**Scientist:** The target is a YdhG-like domain-containing protein from Chitinophagaceae: MATVKSDFNQIDEYITAYPPDFQARLQELRKIIRAAAPKAEELISYGMPAYKQQGMLVYFGANKAHIGFYPGGKLSGLDESLQQEISKYKGTPASIHLPYDKAIPKTLVTKIVKYRVSENAANAIIKAEKKAAGKKK

The starting nanobody, numbered sequentially along its chain, is: QVQLVQSGGGLVQAGGSLRLSCAASVRLDYDTPMGWYRQAPGKQRELVADIIFDGFTEYADSGKGRFTISRDNAKNTVYLQMNRLKPEDTAVYYCHAGDMFTGEEIAWGQGTQVTVSS

All structures and binding outcomes here come from computation, not experiment.

What happens with binder mutations Y30→L, D31→L and F101→L?

**Colleague:** In CDR1, Y30 rests on target T92 and P93, while D31 grazes G73 and A94. In CDR3, F101 lies against a target patch including M56, Y59 and Y70. Predicted binding is far weaker, with no reliable pose. Losing both aromatic rings may cost packing.

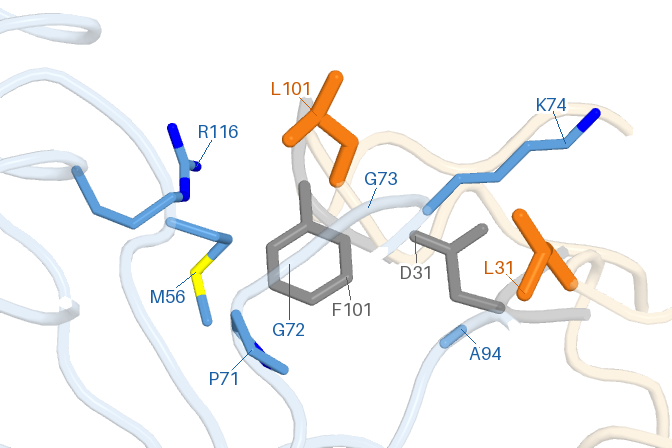
Binder F101→L and D31→L near target M56, G73 and K74, with old side chains gray, new ones orange and target residues blue. These views use one predicted model apiece and draw its polar contacts as dashes; some don't hold up in repeat predictions, and the text doesn't count them.

**Scientist:** What about D29→W, I52→F and F53→Y?

**Colleague:** D29 forms a salt bridge with target K74. In CDR2, I52 brushes target Y46 and M48, and F53 brushes Y70. Computed binding goes down sharply, leaving the pose uncertain. The lost charge or added bulk could be responsible.

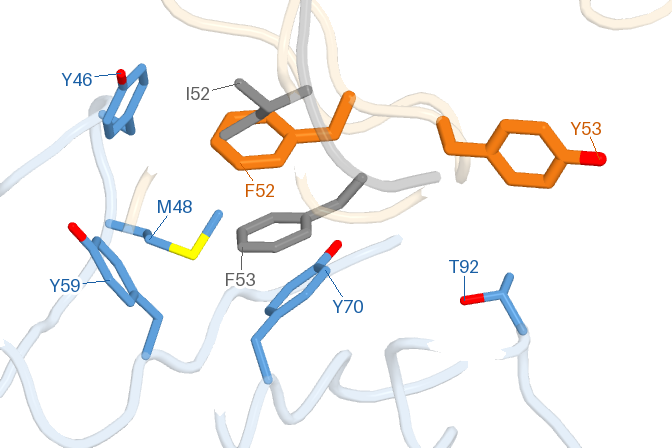
I52→F and F53→Y near target Y46, M48 and Y70.

**Scientist:** And P33→I, F53→T and F101→T?

**Colleague:** P33 in CDR1 sits against target Y46, F53 skims Y70, and F101 covers the patch around Y59. This mutant's predicted binding is much weaker. It has no dependable pose to show why.

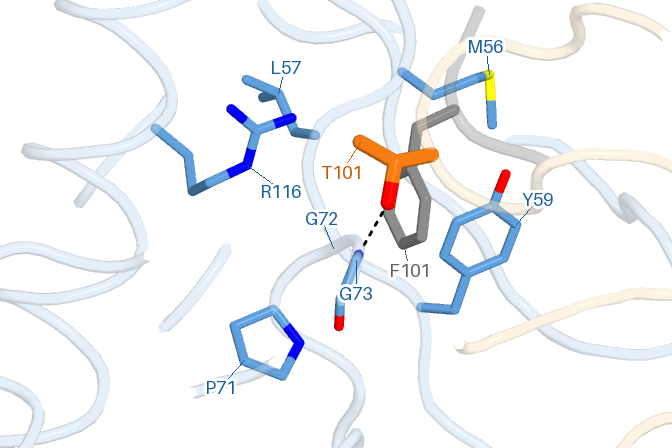
F101→T near target M56, L57 and Y59.

**Scientist:** How do D54→E, F56→L and E58→K fare in CDR2?

**Colleague:** D54 hydrogen-bonds to target Y70 and H97, F56 packs against M48, G61, A62 and Y70, and E58 grazes Y46 and G47. Computed binding is about unchanged, so the start remains the working design. E54 keeps both bonds, L56 retains target M48 and Y70, and K58 grazes G47, while binder D50 stops packing against target Y46. The preserved contacts may suffice.

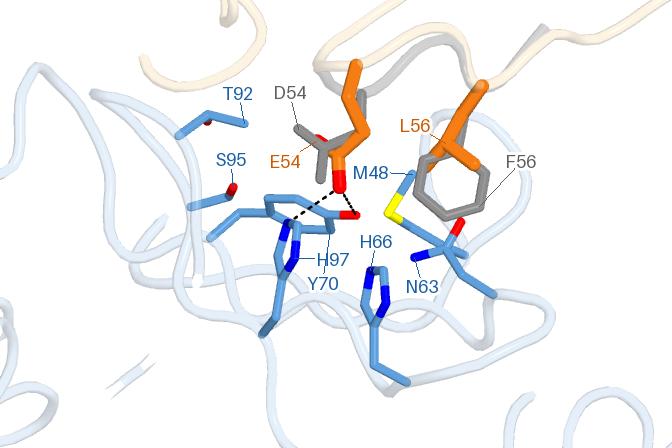
D54→E and F56→L near target M48, Y70 and H97.

**Scientist:** What about D54→T with E104→Y?

**Colleague:** D54 has those bonds to target Y70 and H97, and E104 in CDR3 pairs with target K127. Computed binding goes far down, and no convincing pose emerges. Removing either carboxylate could matter.

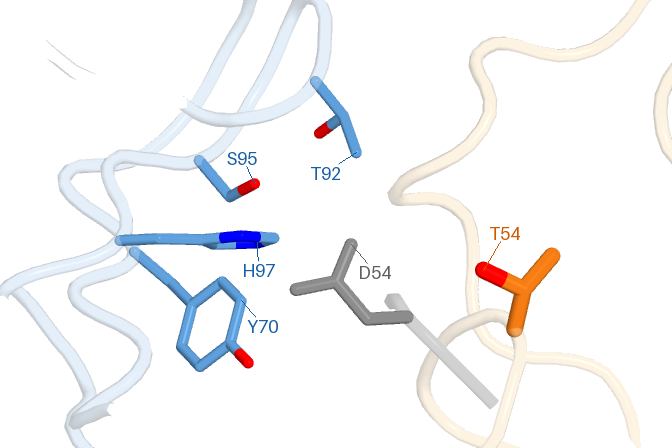
D54→T, overlaid on the working design's pose, near target Y70 and H97.

**Scientist:** Suppose the mutations are D31→W, I52→Y and F53→M.

**Colleague:** All three original residues touch the target lightly: D31 at G73 and A94, I52 at Y46 and M48, and F53 at Y70. Predicted binding is far weaker. Crowding is possible, but the pose is too uncertain to tell.

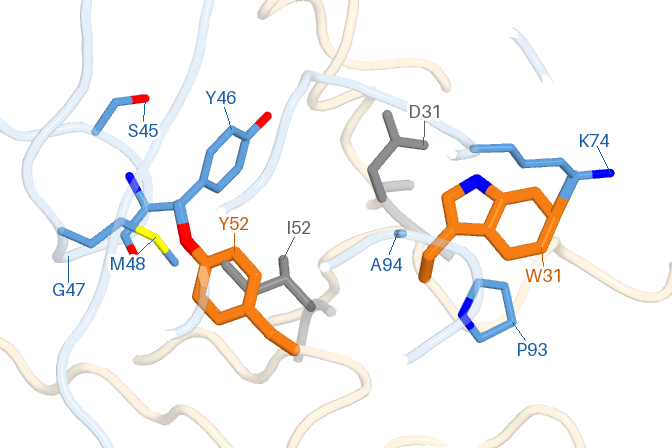
D31→W and I52→Y near target Y46, M48, K74 and A94.

**Scientist:** And D31→W with F56→V?

**Colleague:** D31 only skims the target, whereas F56 lies against its M48, G61, A62 and Y70. Predicted binding is stronger, making this the working design. W31 rests on target G73 and K74, while V56 just brushes M48, N63 and Y70. Binder I52 and E58 gain packing on target Y70 and G47, respectively. These gains may outweigh the lost phenyl ring.

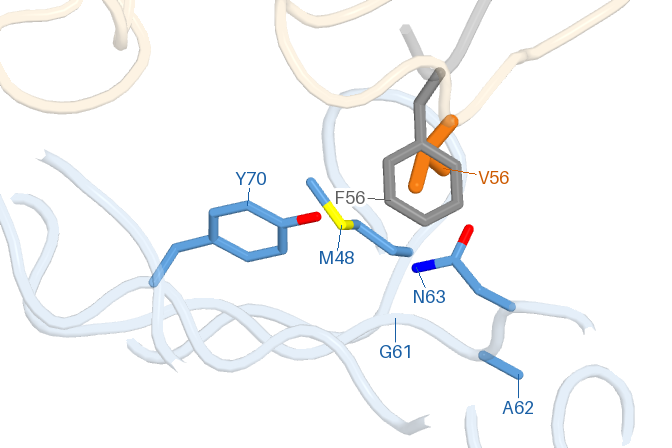
F56→V near target M48, G61, A62 and Y70.

**Scientist:** From there, what do W31→I and M100→L do?

**Colleague:** W31 covers target G73 and K74. M100 in CDR3 nestles against target Y46, Y59 and Y70, its backbone hydrogen-bonding to Y59. Computed binding goes down. I31 loses target K74 and L100 loses Y70, while their other contacts persist, suggesting that the replacements lack reach.

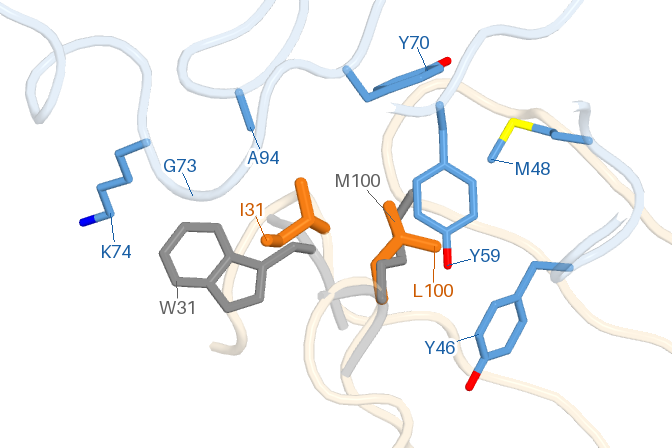
M100→L and W31→I near target Y59, Y70, G73 and K74.

**Scientist:** How about Y30→L with M100→F?

**Colleague:** Y30 lies along target T92, P93 and A94, and M100 meets those three tyrosines. The result is much weaker predicted binding, without a trustworthy pose. Leucine may cover the loop poorly, or rigid phenylalanine may not fit where flexible methionine does.

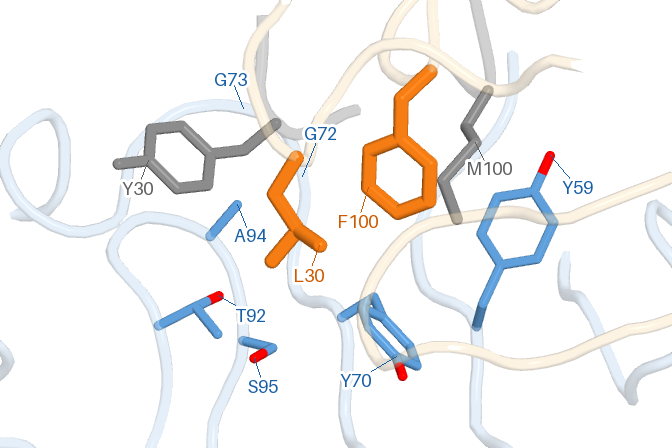
M100→F and Y30→L, overlaid on the working design's pose, near target Y59, Y70 and T92.

**Scientist:** What comes of V56→Y and F101→V?

**Colleague:** V56 brushes target M48, N63 and Y70, while F101 spans M56, L57, Y59 and Y70 through G72. Computed binding goes up, and this mutant becomes the working design. Y56 packs against target M48 and G61 and hydrogen-bonds to Y14 and the G47 backbone. V101 merely grazes target M56, G72 and G73. Tyrosine's ring and hydroxyl plausibly compensate, though neither mutation appears alone.

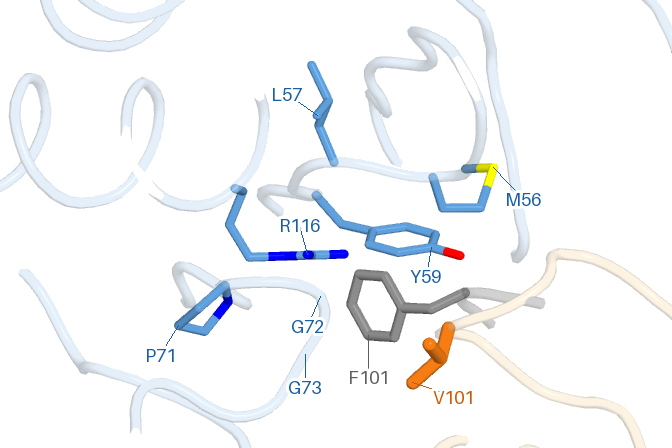
F101→V near target M56, Y59, G72 and G73.

**Scientist:** And D54→E with G103→D?

**Colleague:** D54 now leans on target Y70 and hydrogen-bonds to it, while G103 in CDR3 skims target M56. Predicted binding is far weaker. Yet E54 bonds to target Y70, T92 and S95, and D103 forms a salt bridge with K52. Binder I52 gains target Y46, while M100 loses Y70. These contacts don't readily explain the drop; perhaps CDR3 needs glycine's flexibility.

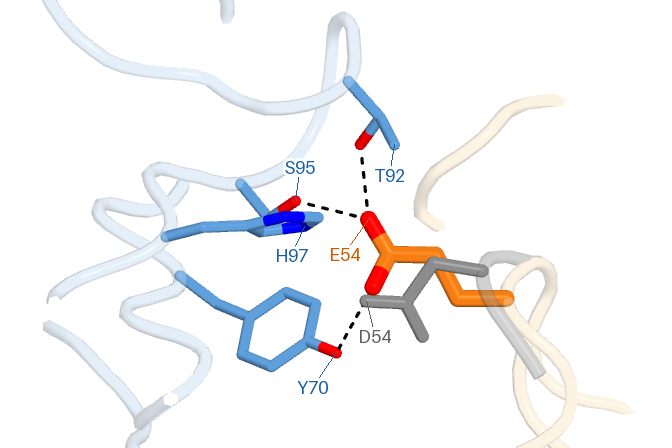
D54→E near target Y70, T92, S95 and H97.

**Scientist:** What if D54→E comes with W31→D and I52→T?

**Colleague:** D54 engages target Y70, W31 now covers Y70 through G73 plus A94, and I52 meets M48 and Y70. Predicted binding is stronger, so all three enter the working design. E54 hydrogen-bonds to target Y70, S95 and H97 and rests on T92, while D31 and T52 make only light contact.

Binder D29 gains a salt bridge to target K74, and Y30 trades target A94 for T92. Y56 gains target A62 but loses its bonds to Y14 and G47. Glutamate's reach may help alongside smaller neighbors, but its mixed results suggest that context matters.

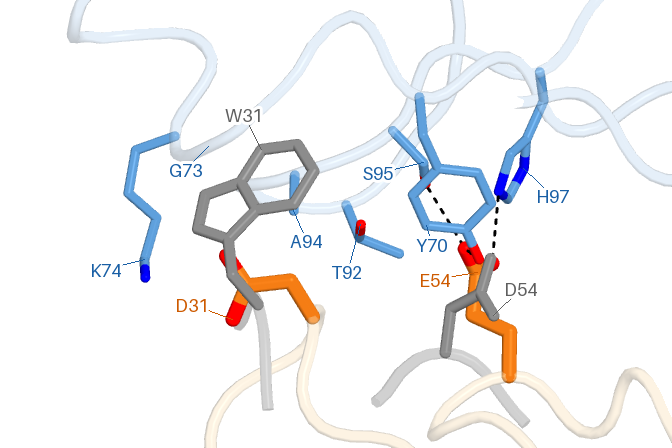
D54→E and W31→D near target Y70, K74, S95 and H97.

**Scientist:** What about P33→F and E54→F?

**Colleague:** P33 touches target Y46, and E54 bonds to Y70, S95 and H97. Computed binding goes down steeply, with no credible pose. Phenylalanine cannot make those hydrogen bonds, and replacing proline might also reshape CDR1.

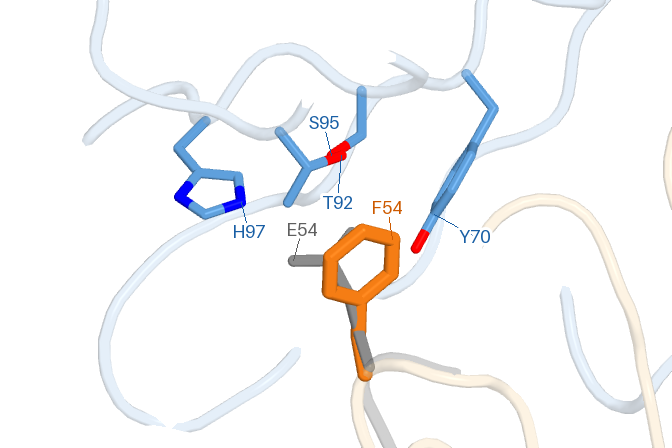
E54→F, overlaid on the working design's pose, near target Y70, S95 and H97.

**Scientist:** How do D50→M and G98→M fare?

**Colleague:** D50 in CDR2 presses against target Y46, which G98 in CDR3 only grazes. Predicted binding is weaker. Both methionines pack against Y46, and M50 also reaches target M48. Binder G35 and Y37 gain contacts with Y46 too. However, E54 loses its bond to target H97, and Y56 loses bonds to target N63 and the G68 backbone. The added bulk may shift CDR2 away from its polar partners.

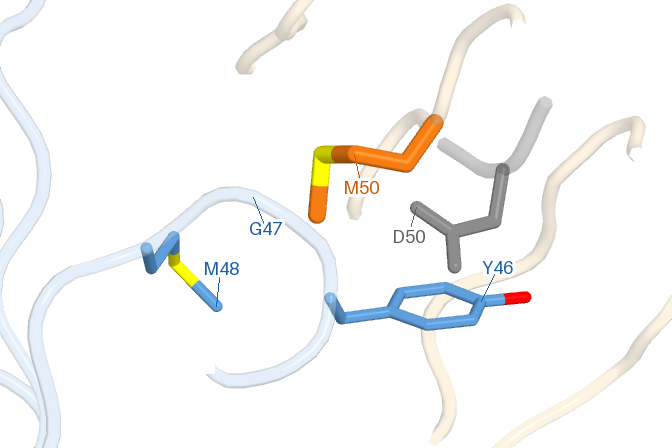
D50→M near target Y46, G47 and M48.

**Scientist:** And P33→S with D99→M?

**Colleague:** P33 rests on target Y46, which D99 in CDR3 hardly reaches. Computed binding goes down a long way, and the pose is unresolved. Every mutant replacing P33 fares similarly, hinting that its rigid ring matters, although each carries other mutations.

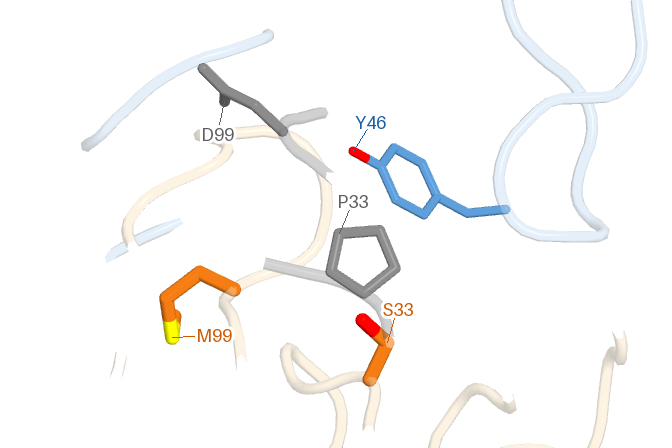
P33→S and D99→M near target Y46.

**Scientist:** Which design is best overall?

**Colleague:** The working design carrying I52→T, D54→E, F56→Y and F101→V, with position 31 back to aspartate. Its modelled interface is confident, and its predicted binding is far stronger than the start's: QVQLVQSGGGLVQAGGSLRLSCAASVRLDYDTPMGWYRQAPGKQRELVADITFEGYTEYADSGKGRFTISRDNAKNTVYLQMNRLKPEDTAVYYCHAGDMVTGEEIAWGQGTQVTVSS

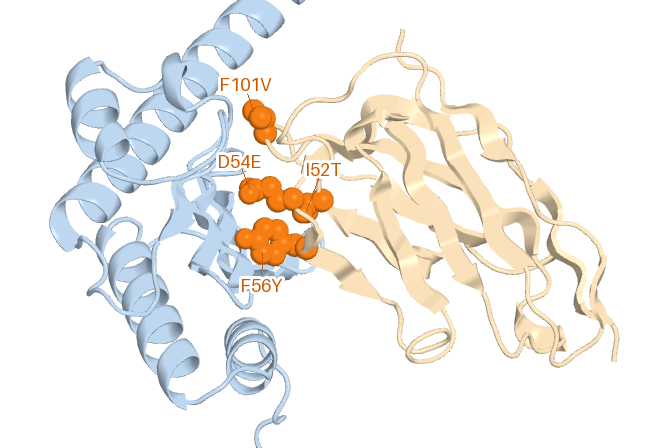
The final complex, with the target pale blue, the binder pale orange and side chains differing from the start as orange spheres.

**Scientist:** What does this target want from a binder?

**Colleague:** The predictions favor packing around target Y46, M48, Y59 and Y70, supported by hydrogen bonds. In CDR2, that means a carboxylate at 54 facing target Y70, S95 and H97, and tyrosine at 56 covering M48 while bonding to N63 and the G68 backbone. Flexible methionine at binder position 100 suits the target's tyrosine cluster.

Binder P33, D50, E58 and E105 surround target Y46. In CDR1, acidic D29 pairs with target K74, and aromatic Y30 covers T92 and P93. Binder positions 31, 52 and 101 can manage with modest side chains.

The predictions disfavor replacing binder Y30, P33 or M100, removing the acid at 54, putting aromatics at 52, or adding bulk near target Y46 at the expense of hydrogen bonds. Because every mutant combines mutations, each single-position preference remains an inference.